Client: The target is a DUF7674 family protein from Nocardioides: MSVRDDSAMMRSSDFVNLVIERVPEAEPKVRENLADNDGELLLHLLMSDLLRLAVSWFDHGMADPLERLLAAVDGGLAEGDDYVKGAVAVSFVDDTGWWESSTQPFIEAWPAGLQAEVDRQRSHRM

The starting nanobody, numbered sequentially along its chain, is: EVQLVESGGGVVQPGGSLRLSCVASRINYKLLIMAWYRQTPGNQRDWLATISFSGGADYADSVKGRFTVSRDNAKNTVYLQMNSLRPEDTALYYCRDPLGGYWGQGTLVTVSS

Consultant: All structures and binding changes here are computed, and none is confirmed by measurement.

Client: Is the interaction likely to be reinforced by lysine in place of Ser52, leucine in place of Ser54 and valine in place of Gly56, all in the binder's CDR2? Ser52 hydrogen-bonds to target Glu27, Ser54 grazes it, and Gly56 grazes target Arg31.

Consultant: No, likely badly undermined. No reliable pose emerges. Three larger side chains may crowd this helix, but none can be blamed individually.

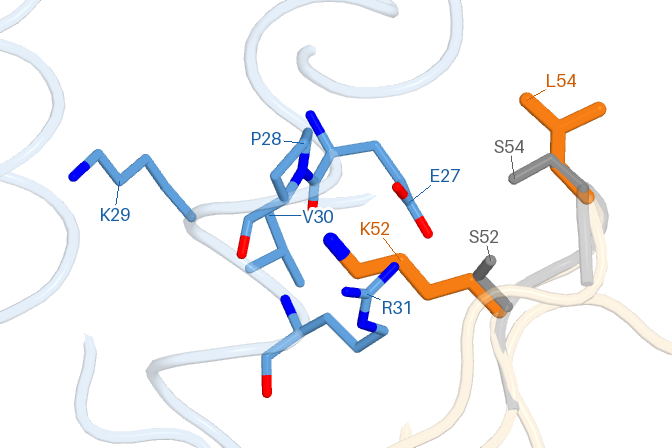
Lys52 and Leu54 are laid onto the parent's pose near target Glu27 and Arg31, with old side chains gray, new ones orange and target residues blue. Throughout, dashed lines are the polar contacts of just the one model drawn; only those that persist from model to model count as bonds in the text.

Client: Is arginine in place of Tyr29 worth pursuing? This CDR1 tyrosine only brushes target Asn17.

Consultant: Not for binding, which is predicted to stay about the same. Arginine also just brushes Asn17, suggesting a peripheral position. The parent sequence keeps tyrosine.

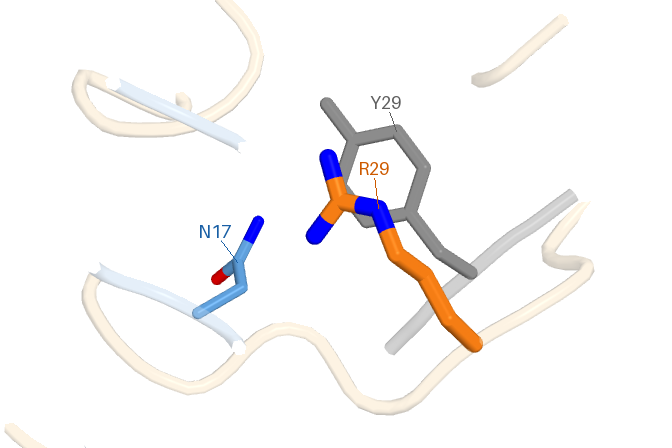
Arginine in place of Tyr29 is shown beside target Asn17.

Client: How would you tag phenylalanine in place of Ile33, leucine in place of Thr50 and lysine in place of Leu99? In CDR1, Ile33 rests against target Ile20, Val30 and Leu34. In CDR2, Thr50 skims target Arg31 and Leu34. In CDR3, Leu99 meets target Val16 and Leu41.

Consultant: Worse, by prediction, with no dependable pose. Extra bulk or a charge may disrupt this hydrophobic patch, though the mutations are not separated.

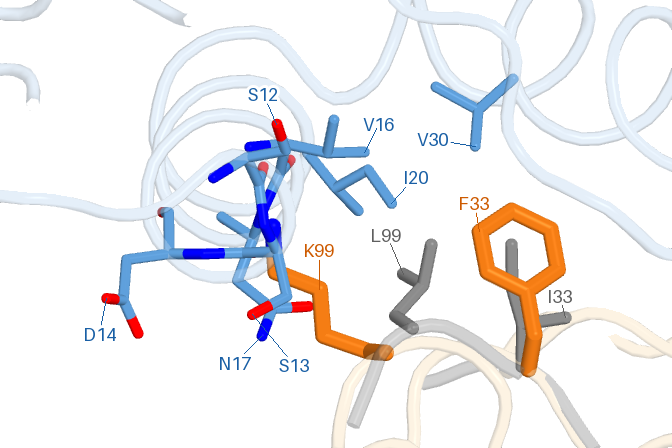
Phe33 and Lys99 are laid onto the parent's pose near target Val16, Ile20 and Val30.

Client: With serine in place of Pro98, does the binder hold on more tightly? This CDR3 proline lies against target Leu34.

Consultant: Seemingly not; its predicted grip loosens, and its placement becomes uncertain. Proline probably offers a nonpolar surface and loop stiffness that serine lacks.

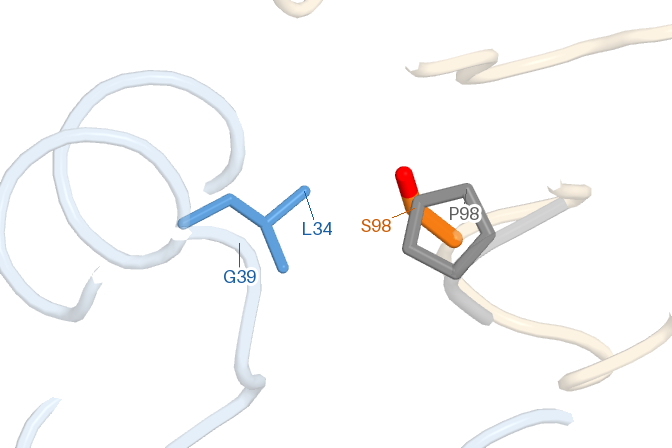
Serine in place of Pro98 is shown with target Leu34 and Gly39.

Client: Does valine in place of Asp58 improve or worsen binding? This CDR2 aspartate forms a salt bridge with target Arg31 and contacts target Ala35.

Consultant: It worsens predicted binding sharply, leaving no trustworthy pose. Valine cannot pair with arginine's charge, so the salt bridge looks important.

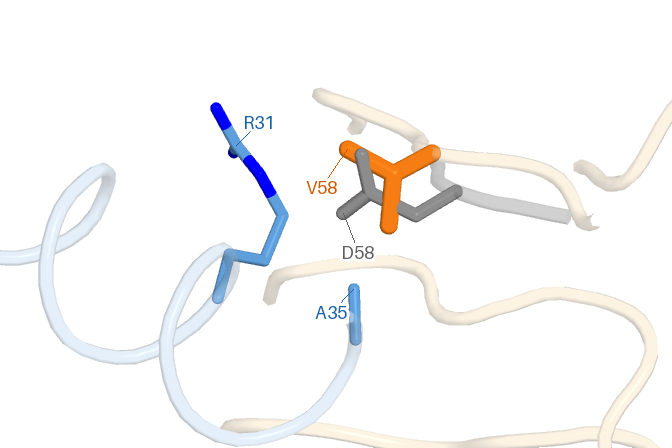
Valine in place of Asp58 is shown with target Arg31 and Ala35.

Client: Is the interaction likely to be reinforced by tyrosine in place of Leu32? This CDR1 leucine leans on target Ile20.

Consultant: Yes, likely greatly reinforced. Tyrosine spans target Asn17, Ile20 and Glu21, and a ring with a polar tip plausibly suits that mixed surface. The gain comes despite Ile33 leaving target Leu34, and Tyr37 and Ser52 losing hydrogen bonds to target Asp38 and Glu27. Tyr32 joins the parent sequence.

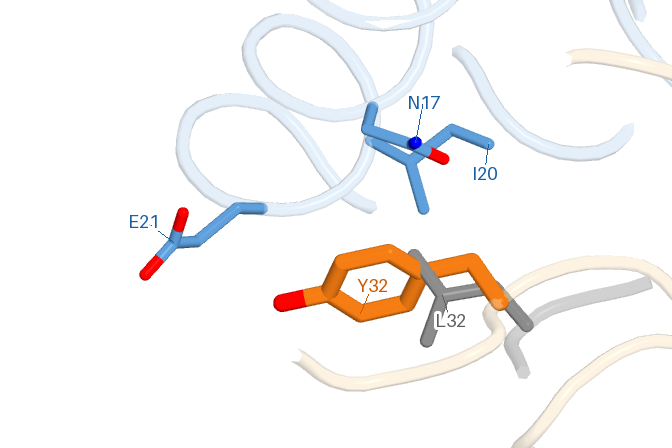
Tyrosine in place of Leu32 is shown with target Asn17, Ile20 and Glu21.

Client: On this parent, is serine in place of Pro98 worth pursuing? Proline still sits against target Leu34.

Consultant: No, it is predicted to bind worse. Serine hardly reaches Leu34. Ile33 regains that leucine, and Ser52 and Ser54 hydrogen-bond to target Glu27, but these apparently cannot make up for the proline.

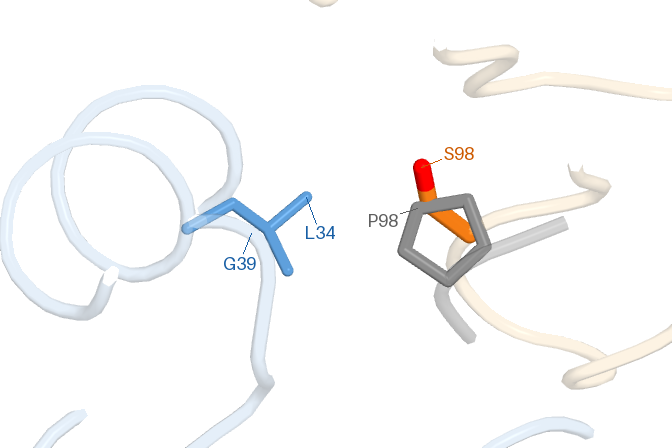
Serine in place of Pro98 appears near target Leu34 and Gly39.

Client: What tag fits phenylalanine in place of Tyr32, alanine in place of Pro98 and glutamate in place of Gly100? Tyr32 covers target Asn17, Ile20 and Glu21, Pro98 meets target Leu34, and Gly100 in CDR3 grazes target Ser13.

Consultant: Much worse, as modelled, with no reliable pose. Losing proline fits the earlier results, but the missing hydroxyl or added charge could also contribute.

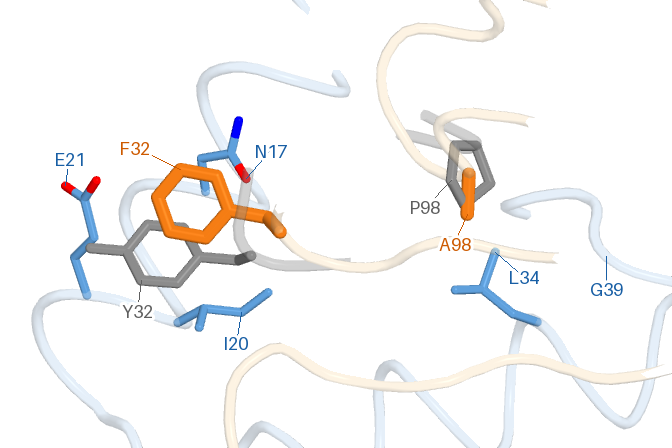
Phe32 and Ala98 are shown with target Asn17, Ile20, Glu21 and Leu34.

Client: Does leucine in place of Ser54 give a tighter hold? The serine only skims target Glu27.

Consultant: Seemingly not; the computed grip loosens. Leucine now presses on Glu27, while Ile33 regains target Leu34 and Ser52 its bond to Glu27. More contact need not help: a greasy side chain probably makes a poor neighbor for a carboxylate.

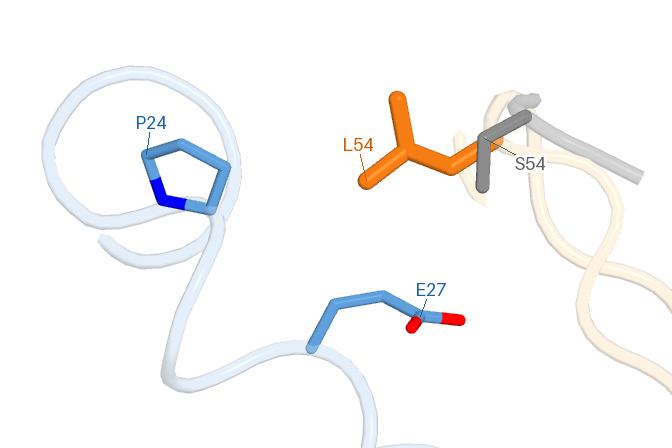
Leucine in place of Ser54 is shown with target Pro24 and Glu27.

Client: Does glutamine in place of Ala57 improve or worsen binding? This CDR2 alanine has only glancing contact with target Arg31.

Consultant: It improves predicted binding. Glutamine's own contact is equally faint, but Ile33 picks up target Val30 and Leu34, and Ser52 hydrogen-bonds to target Glu27. The benefit may be indirect, through how the loops sit. Gln57 enters the parent sequence.

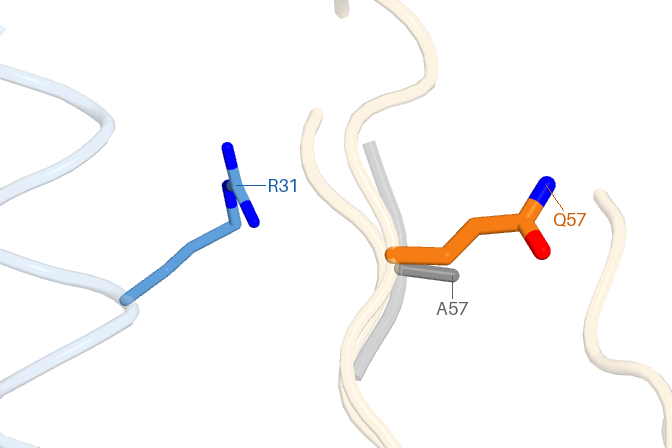
Glutamine in place of Ala57 is shown beside target Arg31.

Client: Is the interaction likely to be reinforced by lysine in place of Ser52, asparagine in place of Asp58 and leucine in place of Pro98? These currently supply a hydrogen bond to target Glu27, the salt bridge to target Arg31 and packing against target Leu34.

Consultant: No, likely severely undermined, and no convincing pose remains. Three apparently useful contacts are altered together, so their shares are unknown.

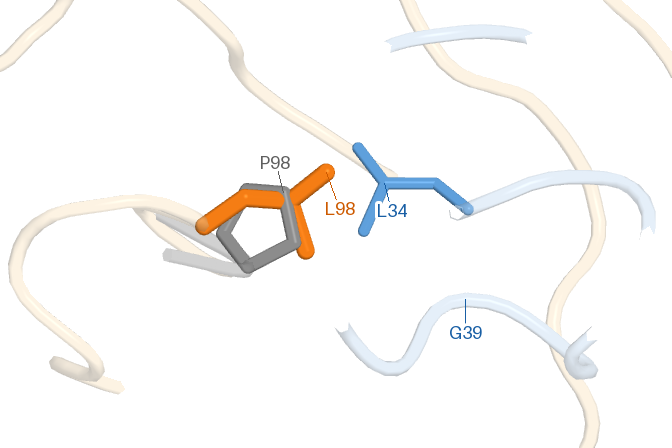
Leucine in place of Pro98 is laid onto the parent's pose near target Leu34 and Gly39.

Client: Is valine in place of Gln57 worth pursuing? The glutamine just brushes target Arg31.

Consultant: No, on this parent it is predicted to bind much worse. Valine also brushes Arg31, Ile33 loses target Val30, and framework Tyr37 regains a hydrogen bond to the backbone of target Asp38. These small shifts do not explain so large a drop.

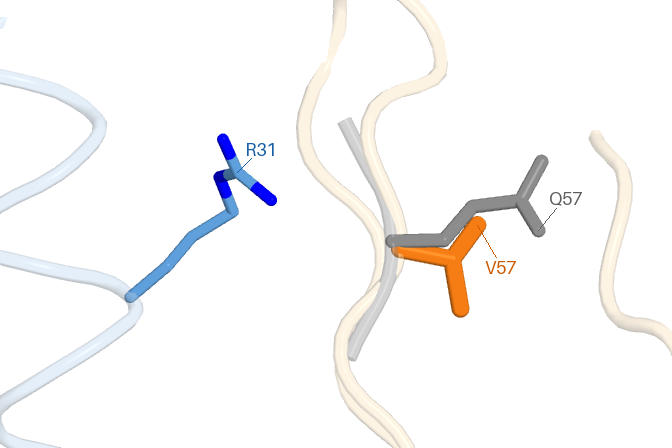
Valine in place of Gln57 is shown beside target Arg31.

Client: How would you tag tyrosine in place of Ser52, valine in place of Gln57 and threonine in place of Leu99? Ser52 bonds to target Glu27, Gln57 grazes target Arg31, and Leu99 nestles against target Ser13, Val16 and Leu41.

Consultant: Better, by prediction, and all three enter the parent sequence. Tyr52 lies across target Glu27, Arg31 and Leu34, and Val57 makes a backbone hydrogen bond with Arg31. Thr99 makes backbone-mediated bonds with target Ser12 and Ser13 while touching Val16, Leu34 and Leu41. Phe53 gains target Ile20, and both it and Ser54 gain backbone bonds with Glu27. Ile33 lets go of Leu34, and Tyr37 of target Gly39. The loops seem to settle differently, which may be why valine, harmful alone, is tolerated here. No single mutation earns the credit.

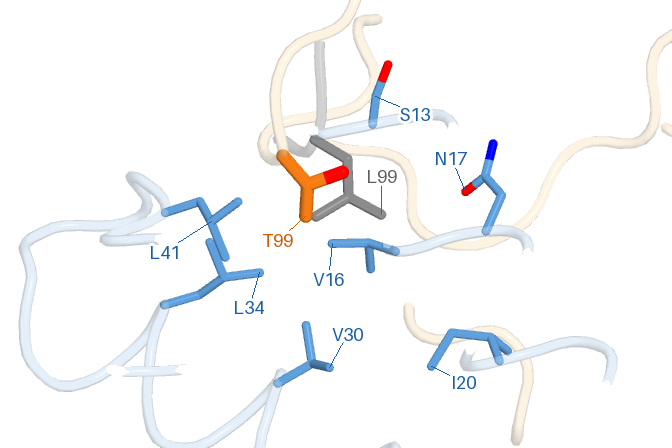
Threonine in place of Leu99 is shown with target Ser13, Val16, Leu34 and Leu41.

Client: Does the binder hold on more tightly with tryptophan in place of Tyr52, leucine in place of Asp97 and serine in place of Thr99? Tyr52 spans target Glu27, Arg31 and Leu34, Asp97 in CDR3 touches target Ser13, and Thr99 bonds to target Ser12 and Ser13 beside the hydrophobic patch.

Consultant: Seemingly not; the predicted grip loosens drastically, without a credible pose. Tryptophan may be too large, and serine lacks threonine's methyl for packing, but Leu97 could matter too.

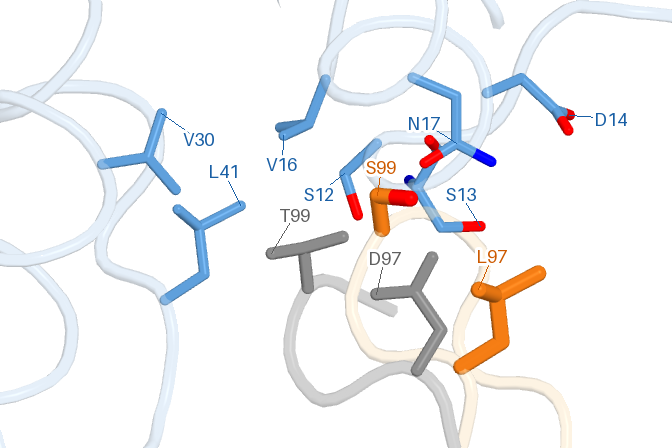
Ser99 and Leu97 are laid onto the parent's pose near target Ser12, Ser13, Val16 and Leu41.

Client: Do lysine in place of Tyr32, glutamine in place of Asp58 and tryptophan in place of Tyr102 improve or worsen binding? Tyr32 covers target Asn17, Ile20 and Glu21, Asp58 pairs with target Arg31, and Tyr102 in CDR3 touches and hydrogen-bonds to target Arg11.

Consultant: They worsen predicted binding greatly. Lys32 keeps Asn17 and Glu21 but misses Ile20, Gln58 merely skims target Ala35, and Trp102 touches Arg11 without the hydrogen bond. A new backbone bond between Pro98 and target Leu41 apparently cannot offset these combined losses.

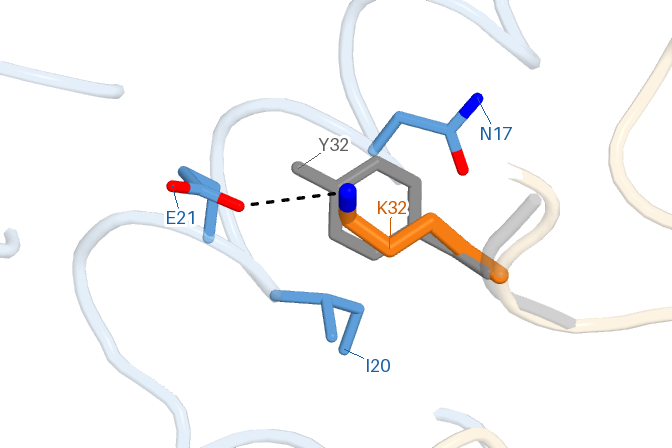
Lysine in place of Tyr32 is shown with target Asn17, Ile20 and Glu21.

Client: Is the interaction likely to be reinforced by aspartate in place of Gly56? The glycine scarcely reaches target Arg31.

Consultant: No, likely left as is. Aspartate contacts Arg31 and forms a salt bridge, but Asp58 already pairs with that charge, so a second partner may add little. The parent sequence keeps glycine.

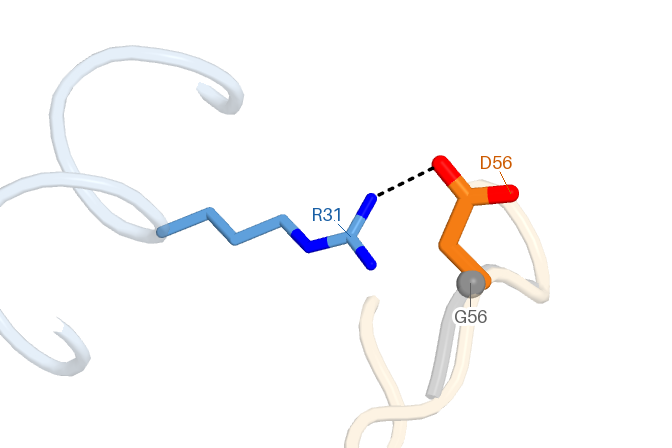
Aspartate in place of Gly56 is shown beside target Arg31.

Client: Is a variant with isoleucine in place of Phe53, lysine in place of Ser54 and isoleucine in place of Gly100 worth pursuing? In CDR2, Phe53 rests on target Ile20, and both it and Ser54 hydrogen-bond with target Glu27. Gly100 has a backbone bond with target Arg11.

Consultant: No, it is predicted to bind much worse, and no reliable pose emerges. Larger residues at 54 and 100 might disturb those close bonds, or the ring at 53 may be missed; this step cannot distinguish them.

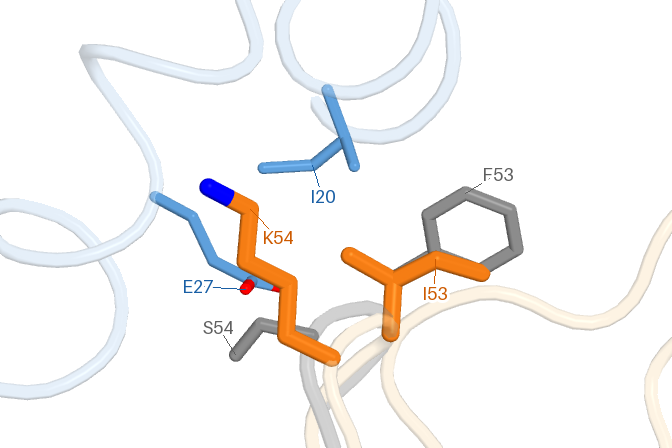
Ile53 and Lys54 are laid onto the parent's pose near target Ile20 and Glu27.

Client: What tag fits arginine in place of Tyr52? The ring lies across target Glu27, Arg31 and Leu34.

Consultant: Much worse, as computed, with no dependable pose. Although Glu27 offers an opposite charge, arginine gives up the ring and may be repelled by Arg31. Both variants carrying Lys52 also fared badly, albeit with other mutations.

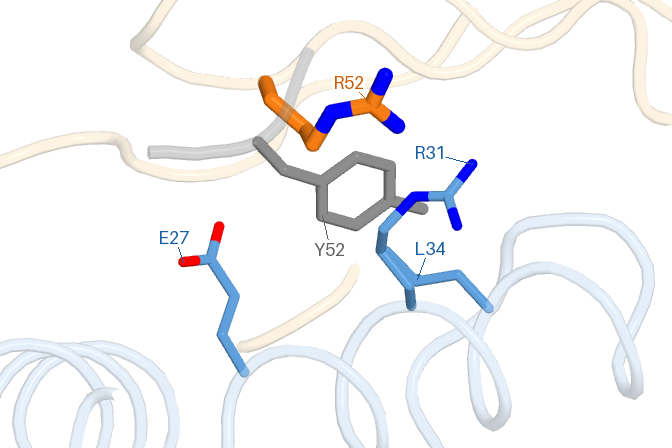
Arginine in place of Tyr52 is shown with target Glu27, Arg31 and Leu34.

Client: Which design comes out best overall?

Consultant: The one carrying Tyr32, Tyr52, Val57 and Thr99, with a confidently modelled interface and far better predicted binding than the start: EVQLVESGGGVVQPGGSLRLSCVASRINYKLYIMAWYRQTPGNQRDWLATIYFSGGVDYADSVKGRFTVSRDNAKNTVYLQMNSLRPEDTALYYCRDPTGGYWGQGTLVTVSS

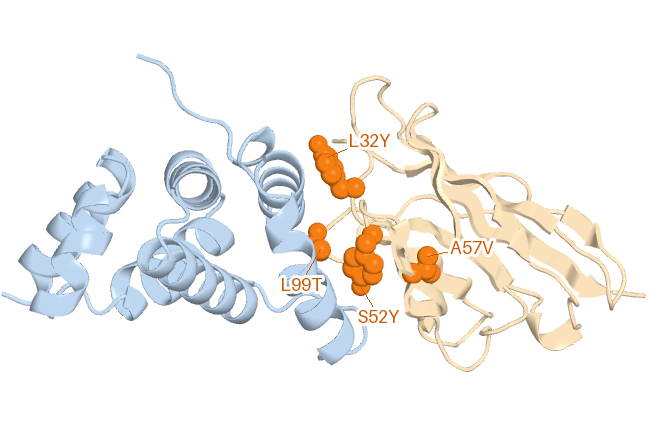
The whole final complex shows the target in pale blue, the binder in pale orange and side chains that differ from the start as orange spheres.

Client: What does this target want from a binder?

Consultant: The predictions favor tyrosines on its partly polar helical surfaces: binder position 32 over target Asn17, Ile20 and Glu21, and position 52 over target Glu27, Arg31 and Leu34. They favor aspartate at 58 to pair with target Arg31, proline at 98 against Leu34, and a small polar residue at 54 beside Glu27.

The binder's Ile33, Phe53 and Thr99 cover the hydrophobic patch, and Gly100 and Tyr102 hold target Arg11, though these positions change only in combinations. Position 57 depends on context: valine is favored only alongside Tyr52 and Thr99.

The predictions argue against a positive charge at 52, leucine at 54, and giving up Asp58 or Pro98. Arginine at 29 or an extra acid at 56 is expected to add little.